Substitutions in an antibody Fv against RNAP delta factor

Target, RNAP delta factor from Clostridiales Family XVII. Incertae Sedis: MQVTDAAYEVLKEHGQPMEVQDLLDETLRKLGQDREARQVARIYTEINLDVRFQYRGNSMWGLKEWLPKSVAKGSTGRSGGYDDEENGDVEEDEG

Starting Fv, with heavy and light chains each numbered sequentially: VH: EVQLVQSGAEVKKPGASVKVSCKASGYDFDDYVTHWVRQAPGQGLEWMGRIVPGSGTTNYAQKFQGRVTMTRDTSISTAYMELSRLRSDDTAVYYCARGLTFYWGQGTLVTVSS VL: QSVLTQPPSVSEAPRQRVTISCSGSSSNTGRLSIHWYQQLPGKAPKLLIYYDNKRSAGVSDRFSGSKSGTSASLAISGLQSEDEADYYCAAMEYNPPRMVFGGGTKLTVL

Folding the sequences together gives this model.
Amino acid sequence: MQVTDAAYEVLKEHGQPMEVQDLLDETLRKLGQDREARQVARIYTEINLDVRFQYRGNSMWGLKEWLPKSVAKGSTGRSGGYDDEENGDVEEDEG
Amino acid sequence: EVQLVQSGAEVKKPGASVKVSCKASGYDFDDYVTHWVRQAPGQGLEWMGRIVPGSGTTNYAQKFQGRVTMTRDTSISTAYMELSRLRSDDTAVYYCARGLTFYWGQGTLVTVSS
Amino acid sequence: QSVLTQPPSVSEAPRQRVTISCSGSSSNTGRLSIHWYQQLPGKAPKLLIYYDNKRSAGVSDRFSGSKSGTSASLAISGLQSEDEADYYCAAMEYNPPRMVFGGGTKLTVL
């Protein structure tokens, strides 16, 4: 399991913004790895670089997919303003 | 203070539909997944599905697929669960819950009887 | 799909310790986090333990969770009459997202 996939699953299960230290702890636990400073720094770096994650301020992280579609579309996230090219199956009817 | 306040009890006939509301306060409604869970009298908890209020994305339990619709109105921080083609075994208390279900609404009793 | 199995009831004397088991139906249950809910009579459920062994804010340290393989346990020490409730274990499957509840365990303090 890739590090960022594990972090994604943790947040998806958590269902709300999560404090970064808790997110890192649960990600390491899901990977079966000990909490070592070098490993923690690596995981944090990978989360920062992955377009699925959104920093929410105050050490809190969430998923970009939780943002309202208008906000997510205008986001300067790593997806370059494309929200998966409006993946034709995504219906924006929720408003 | 986080609160989830649900609409009042409902009595329905078989074949009808019911729509339960869940008004959120004390948090940024758009950022938190809302789950719907029901409990028939004397029975356990049964997950029905969830909605991401910001995006409107839903996931439904297979048992309810085709009968349940979860929606929200972000302008009034309210989630909705609609269950159609009701039958007597849909009699239950229906709960909304936020996130990893840290906070729950008070529950809404829906009674389906002829 | 995962099935979580709990004993229908357990009982124990005041001030004693009780454990409630939660067993998964598949090897995938070993990879899932287990959460525990307390439901007092007439009340909404309350999250006690999440991610196998973390206590929710305000939950007494008399409550603890553990997991080994596909089996999880909720332990309650120093039993009090206020602990009489139904207890549910739960897990979240990831793809697609789906929450699974155990059948529930009624705790009686005799």
């Amino acid at each position: 399991m890739q590090v960022t996939d594990a972090a994604y699953e943790v947040l998806k299960e958590h269902g709300q913004p999560m404090e970064v230290q808790d997110l890192l702890d649960e990600t390491l636990r899901k990977l079966g790895q000990d909490r070592e400073a070098r490993q923690v720094a690596r995981i944090y770096t990978e989360i920062n670089l992955d377009v699925r994650f959104q920093y929410r301020g105050n050490s809190m992280w969430g998923l970009k997919e939780w943002l309202p579609k208008s906000v997510a579309k205008g986001s300067t996230g790593r997806s370059g303003g494309y929200d998966d090219e409006e993946n034709g199956d995504v219906e924006e009817d929720e408003g | 203070e986080v609160q989830l306040v649900q609409s009042g009890a409902e009595v329905k006939k078989p074949g009808a539909s019911v729509k339960v509301s869940c008004k959120a306060s004390g948090y940024d409604f758009d950022d938190y997944v809302t789950h719907w869970v029901r409990q028939a009298p004397g029975q356990g908890l049964e997950w029905m599905g969830r909605i991401v209020p910001g995006s409107g994305t839903t996931n439904y339990a297979q048992k309810f697929q085709g009968r349940v619709t979860m929606t929200r109105d972000t302008s009034i921080s309210t989630a909705y669960m609609e269950l159609s083609r009701l039958r007597s075994d849909d009699t239950a208390v229906y709960y909304c819950a936020r996130g990893l279900t840290f906070y729950w609404g008070q529950g809404t009793l829906v009674t389906v009887s002829s | 799909q995962s099935v979580l199995t709990q004993p229908p009831s357990v009982s124990e004397a005041p001030r004693q310790r009780v454990t409630i088991s939660c067993s998964g139906s598949s090897s995938n249950t070993g990879r899932l986090s287990i959460h525990w809910y307390q439901q007092l009579p007439g009340k909404a459920p309350k999250l006690l333990i999440y991610y196998d062994n973390k206590r929710s804010a305000g939950v007494s340290d008399r409550f603890s969770g553990s997991k080994s393989g596909t089996s999880a346990s909720l332990a309650i020490s120093g039993l009090q009459s206020e602990d009489e409730a139904d207890y549910y274990c739960a897990a979240m499957e990831y793809n697609p997202p789906r929450m699974v509840f155990g059948g529930g365990t009624k705790l009686t303090v005799l």

All structures here are predictions, and the binding outcomes are computed from them rather than measured.

Step 1. Heavy Asp30 to Trp, Gly56 to Lys and Leu100 to Ile. Asp30 grazes target Trp66 and Pro68, Gly56 has no steady contact, and Leu100 packs on target Glu13 and His14, with a backbone hydrogen bond to His14. Predicted binding is about unchanged, and the starting design remains the parent. In a shifted pose, Trp30 rests on Pro68, Lys56 brushes target Gly88, and Ile100 keeps only the His14 packing. Gains and losses may cancel.

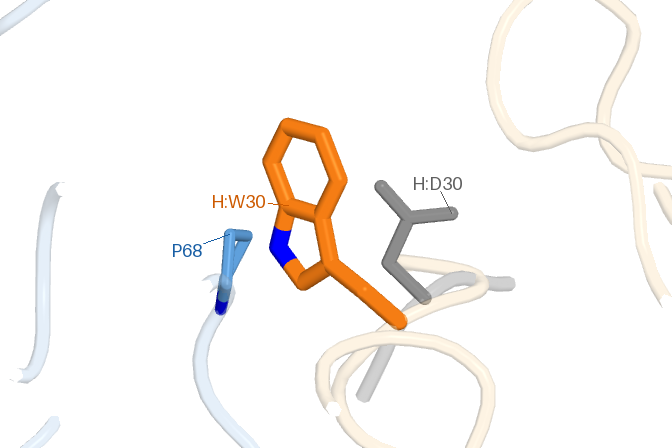
Heavy Asp30 to Trp beside target Pro68, with the old side chain gray, the new one orange and target residues blue. Only one of the repeated predictions is pictured each time, with dashes for its possible hydrogen bonds; the discussion ignores those that don't recur across predictions.

Step 2. Heavy Asp30 to Phe, heavy Ser55 to Asp and light Leu32 to Arg. Asp30 skims target Trp66 and Pro68, Ser55 hydrogen bonds to the backbone of target Glu65, and Leu32 has no steady partner. The variant is a better predicted binder and becomes the parent. Phe30 packs on Pro68, Asp55 only grazes Glu65, and Arg32 makes no lasting contact. The pose shifts, adding hydrogen bonds from the heavy Leu100 backbone to target Gln16 and from light Ser33 to target Glu26. An aromatic ring suits proline, but Trp30 also packed there without a net gain, so the new bonds may matter too.

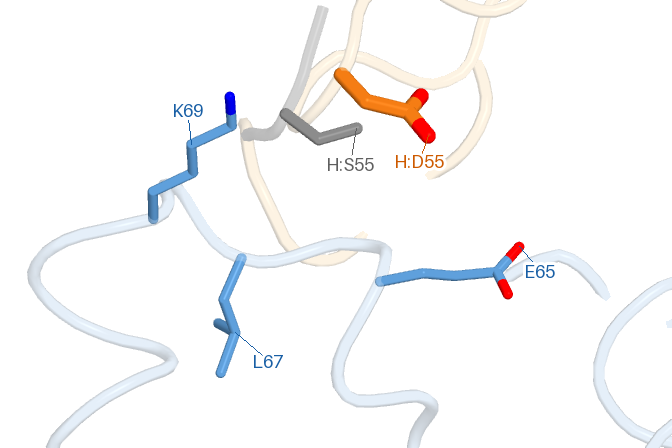
Heavy Ser55 to Asp, with target Glu65, Leu67 and Lys69.

Step 3. Heavy Leu100 to Ile and light Pro97 to Leu. Leu100 packs on target His14 and hydrogen bonds through its backbone to His14 and Gln16, while Pro97 hardly reaches target Lys12. The pair is predicted to stabilize the complex and is carried forward. Ile100 preserves those contacts and Leu97 packs on target Lys12 and Glu13, although heavy Phe102 loses its packing on Gln16. Leucine plausibly covers the nonpolar stems of the two charged side chains, but neither substitution is tested alone.

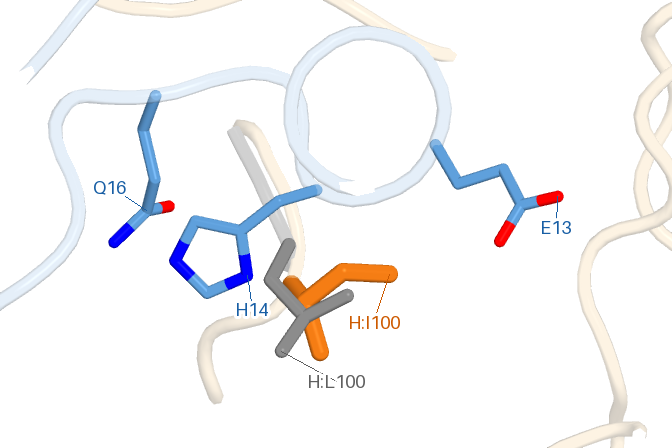
Heavy Leu100 to Ile, with target Glu13, His14 and Gln16.

Step 4. Heavy Asp31 to Ser, heavy Val52 to Ser and light Tyr51 to Leu. On the target, Asp31 packs on Pro17 and forms a salt bridge with Arg56, and Val52 packs on Trp66. Tyr51 hydrogen bonds to His14 and lies against His14, Met18 and Glu26. The result is a better predicted binder, and the new parent. Ser31 keeps Pro17 and hydrogen bonds to Arg56, Ser52 makes only glancing contacts, and Leu51 packs on His14, Asp22 and Glu26. Light Lys54 loses a salt bridge to target Asp25. Smaller side chains may seat more easily, though the contacts do not clearly explain the gain.

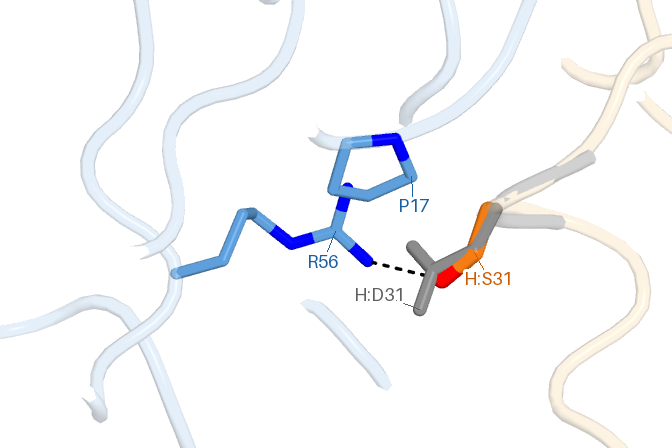
Heavy Asp31 to Ser, with target Pro17 and Arg56.

Step 5. Heavy Ser31 to Pro and Gly54 to Lys. Ser31 engages target Pro17 and Arg56, and Gly54 shares a backbone hydrogen bond with target Trp66. These substitutions are predicted to destabilize the complex greatly, so the parent stays. The Fv docks differently, with Pro31 on target Tyr44 and Lys54 on target Tyr55. Losing the serine hydroxyl or the flexibility of glycine could undo the earlier fit.

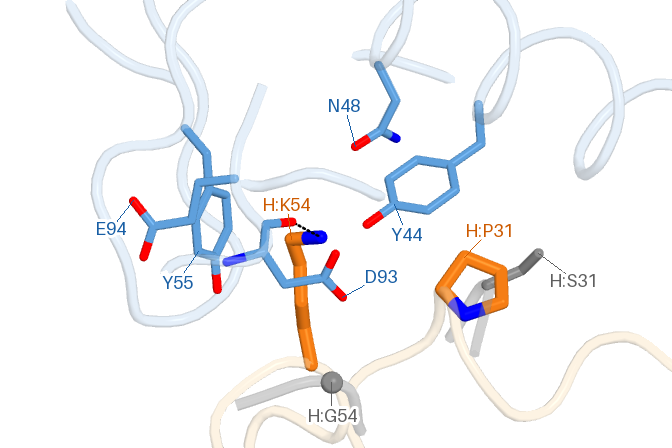
Heavy Gly54 to Lys and Ser31 to Pro, with the parent laid onto the new pose, near target Tyr44, Asn48 and Tyr55.

Step 6. Heavy Asp55 to Arg, light Arg31 to Tyr and light Ser33 to Asp. Asp55 sits near the like charge of target Glu65, Arg31 skims target Arg29 through Gly32, and Ser33 hydrogen bonds to target Glu26 and Arg29. This is a much poorer predicted binder and is dropped. No pose is predicted with confidence, leaving the cause uncertain, though Asp33 would put a negative charge beside Glu26.

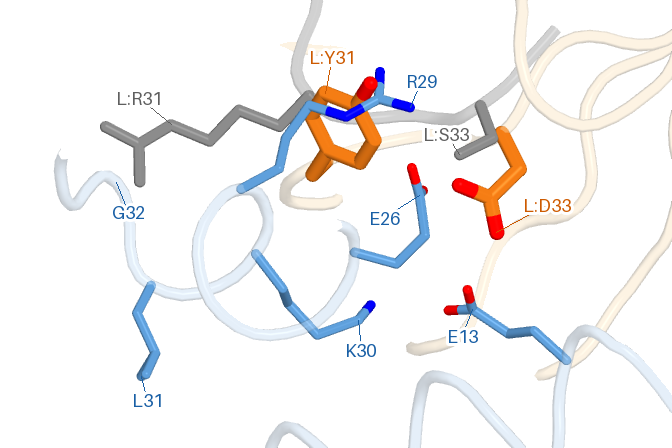
Light Arg31 to Tyr and Ser33 to Asp, laid onto the parent's pose, with target Glu26, Arg29 and Lys30.

Step 7. Heavy Ser31 to Asn and Ser52 to Lys. Ser31 contacts target Pro17 and Arg56, while Ser52 lightly touches target Lys12, Glu65 and Trp66. The variant is a far poorer predicted binder, and the parent is kept. Asn31 reproduces the serine's contacts. Lys52 forms a salt bridge with Glu65 but also approaches Lys12, and light Leu97 loses its packing on Lys12 and target Glu13. Repulsion and crowding around Lys12 may outweigh the new bridge.

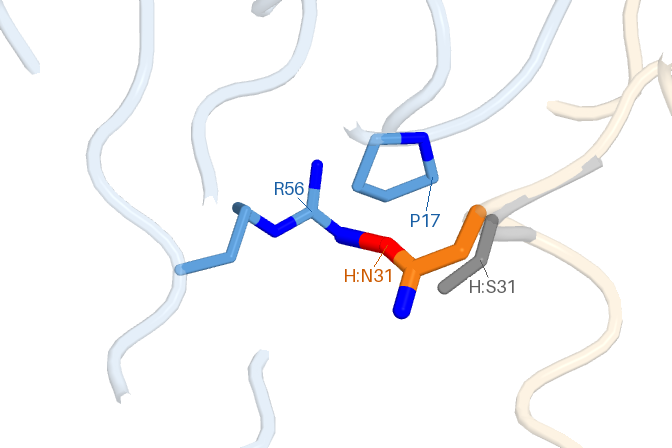
Heavy Ser31 to Asn, with target Pro17 and Arg56.

Step 8. Heavy Phe30 to Leu, Ser52 to Gly and Ile100 to Pro. Phe30 rests on target Pro68, Ser52 has only faint contacts, and Ile100 packs on target His14, with backbone bonds to His14 and Gln16. A large destabilization of the complex is predicted, and the set is discarded. The pose shifts: Leu30 packs on target Trp66 and Pro68, Gly52 has no steady contact, and Pro100 retains packing but neither bond. Heavy Gly54 also loses its bond to Trp66. Proline has no amide hydrogen and restricts the backbone, which may account for part of the loss.

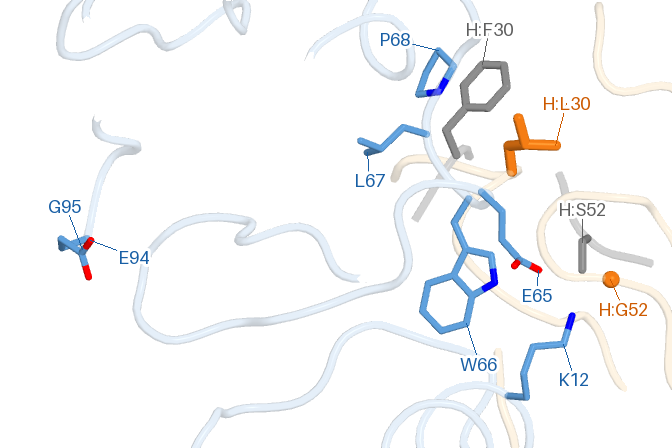
Heavy Phe30 to Leu and Ser52 to Gly, with target Lys12, Glu65, Trp66 and Pro68.

Step 9. Heavy Phe30 to Ile, heavy Phe102 to Val and light Met92 to Tyr. Phe30 packs on target Pro68, Phe102 grazes target Gln16, and Met92 lies against target Glu13. Together they give a much poorer predicted binder, which is set aside. Without a reliable pose, the contacts offer no explanation. Removing two aromatic rings while adding bulk beside Glu13 might disturb the loops.

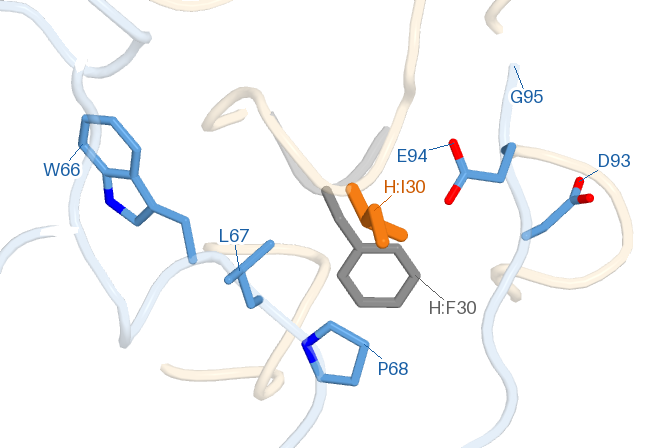
Heavy Phe30 to Ile, with target Trp66, Leu67 and Pro68.

Step 10. Heavy Ile100 to Pro and light Arg32 to Phe. Ile100 holds target His14 and Gln16 through its backbone, and the backbone of Arg32 now hydrogen bonds to target Arg29. The pair is predicted to destabilize the complex severely and is not kept. The model finds no convincing pose. Pro100 recurs from step 8, suggesting that this position needs an ordinary backbone, although Phe32 may contribute.

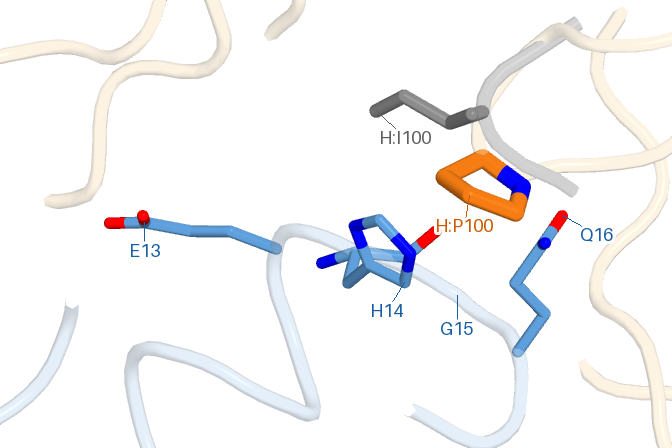
Heavy Ile100 to Pro, laid onto the parent's pose, with target Glu13 through Gln16.

Step 11. Heavy Arg50 to Phe and Asp55 to His. Arg50 hydrogen bonds to the backbone of target Lys12 despite their like charges, and Asp55 lies near target Glu65. The variant is a far poorer predicted binder, so the parent stands. Phe50 packs on Lys12 without the hydrogen bond, His55 packs on Glu65 and bonds to it backbone to backbone, and light Tyr94 trades packing on Lys12 for target Lys30. Removing two like-charge pairings brings no net benefit, perhaps because the arginine's bond helps position the Fv.

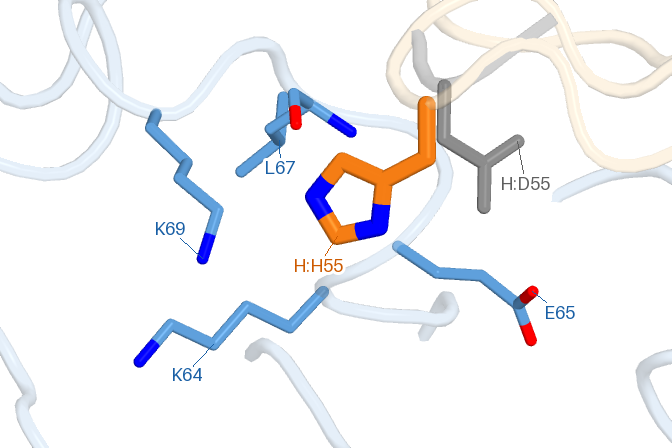
Heavy Asp55 to His, with target Lys64, Glu65, Leu67 and Lys69.

Step 12. Heavy Asp28 to Ala and light Leu97 to Thr. Asp28 forms a salt bridge with target Arg56, and Leu97 covers target Lys12 and Glu13. The change is predicted to destabilize the complex sharply and is abandoned. The docking is too uncertain to give new contacts. Alanine cannot pair with arginine and threonine offers less nonpolar surface, so either could be responsible.

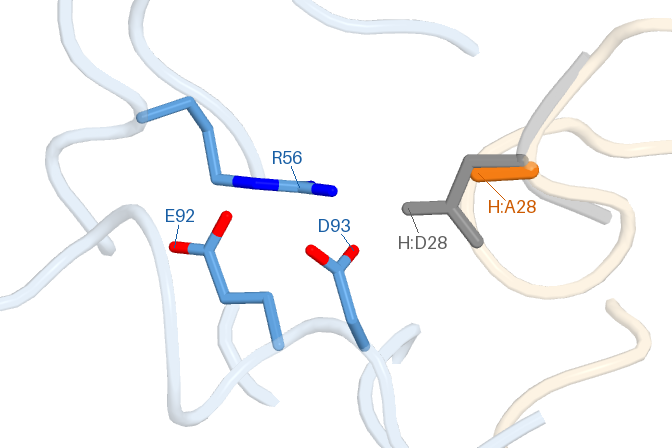
Heavy Asp28 to Ala, laid onto the parent's pose, with target Arg56, Glu92 and Asp93.

Step 13. Heavy Gly54 to Ser and Ile100 to Leu. Gly54 bonds to the backbone of target Trp66, while Ile100 packs on target His14 and makes backbone bonds to His14 and Gln16. The result is a much poorer predicted binder, and the parent is retained. Ser54 packs on Trp66 but bonds to the target Glu65 backbone instead, and Leu100 loses the His14 bond. Leucine made that bond in earlier parents, so the added side chain at 54 may be unsettling the fit.

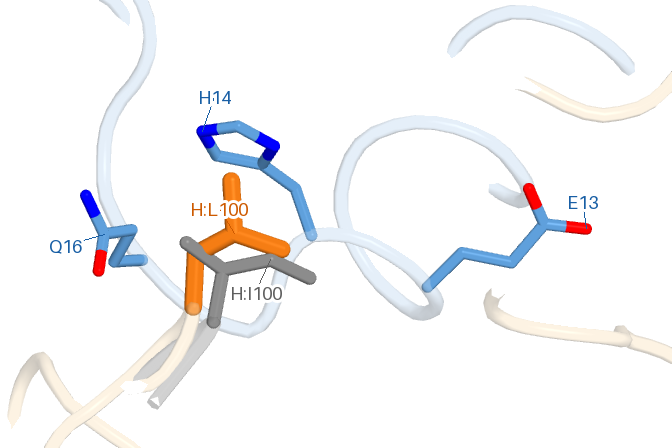
Heavy Ile100 to Leu, with target Glu13, His14 and Gln16.

Step 14. Heavy Phe102 to Leu and light Arg32 to Lys. Phe102 just reaches target Gln16, and the Arg32 backbone bonds to target Arg29. The variant is an about equal predicted binder, and the parent stays. Leu102 has no steady contact and Lys32 merely brushes Arg29. Both positions seem peripheral enough to tolerate conservative changes.

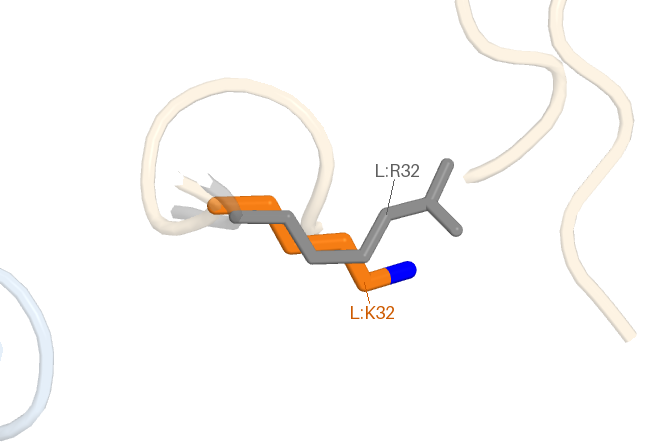
Light Arg32 to Lys, with no target residue close enough to draw.

Step 15. Heavy Phe30 to Thr, heavy Gly54 to Ser and light Met92 to Tyr. These contact target Pro68, Trp66 and Glu13, respectively. The trio is predicted to destabilize the complex greatly and is dropped. Tyr92 packs on and hydrogen bonds to Glu13, but the pose shifts, bringing Thr30 and Ser54 to target Lys12. Heavy Ser31, Tyr32 and Val33 lose target Pro17, Gln16 and Gly15. New bonds, including those from Ser31 to target Glu65 and Trp66, apparently cannot replace the hold on that loop.

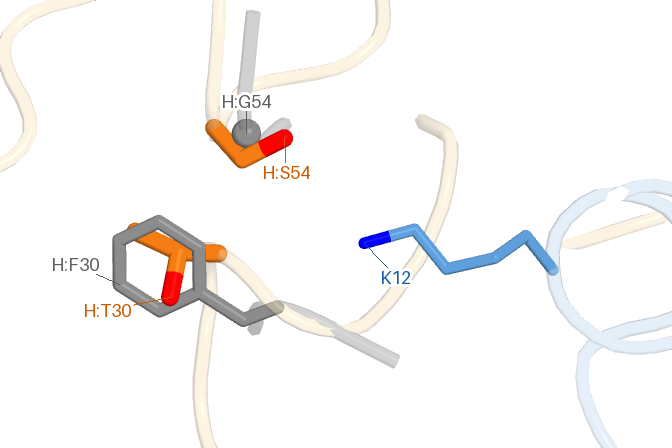
Heavy Phe30 to Thr and Gly54 to Ser, with the parent laid onto the new pose, near target Lys12.

Step 16. Heavy Thr101 to Leu and light Ser56 to Pro. Neither old residue touches the target steadily. The variant is a better predicted binder and becomes the parent. The new residues also lack steady contacts, but neighboring heavy Ile100 gains packing on target Gln16. The benefit is probably indirect, perhaps through loop shape or packing within the Fv.

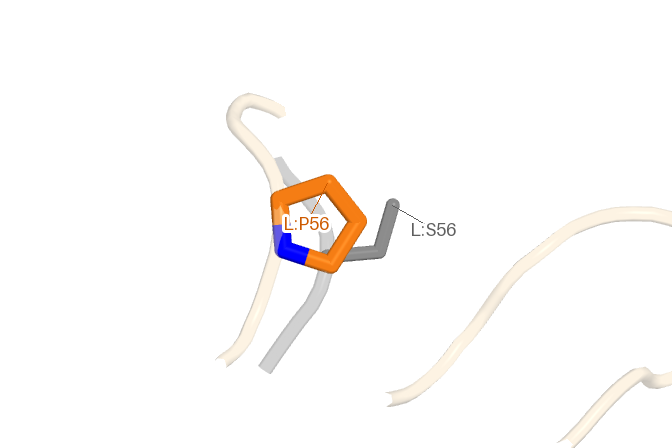
Light Ser56 to Pro, with no target residue close enough to draw.

The best design combines steps 2, 3, 4 and 16. It is a far better predicted binder than the start, with a confidently modelled interface.

Final sequence: VH: EVQLVQSGAEVKKPGASVKVSCKASGYDFFSYVTHWVRQAPGQGLEWMGRISPGDGTTNYAQKFQGRVTMTRDTSISTAYMELSRLRSDDTAVYYCARGILFYWGQGTLVTVSS VL: QSVLTQPPSVSEAPRQRVTISCSGSSSNTGRRSIHWYQQLPGKAPKLLIYLDNKRPAGVSDRFSGSKSGTSASLAISGLQSEDEADYYCAAMEYNPLRMVFGGGTKLTVL

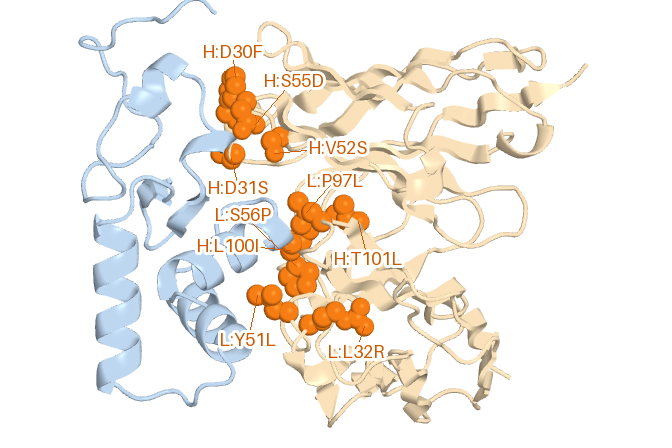
The final complex, with the target pale blue, the binder pale orange and side chains that differ from the start as orange spheres.

The predictions favor a firm hold on target His14 through Pro17, using a branched hydrophobe at heavy 100, the backbone of heavy Val33, and packing from heavy Tyr32 and Ser31. Target Arg56 takes an acid at heavy 28 and a small polar residue at heavy 31. Target Trp66 through Pro68 suits phenylalanine at heavy 30 and glycine at heavy 54. Around target Lys12 and Glu13, the favored arrangement is a hydrogen bond from heavy Arg50 with packing from light Met92, Tyr94 and Leu97. Light Ser33, Leu51 and Lys54 meet target Asp22 and Glu26 with a hydroxyl, nonpolar surface and positive charge.

The predictions disfavor proline at heavy 31 or 100, a side chain at heavy 54, lysine at heavy 52, tyrosine at light 92, and loss of heavy Asp28 or Arg50. Each was tried only alongside other substitutions, so these cautions are inferences.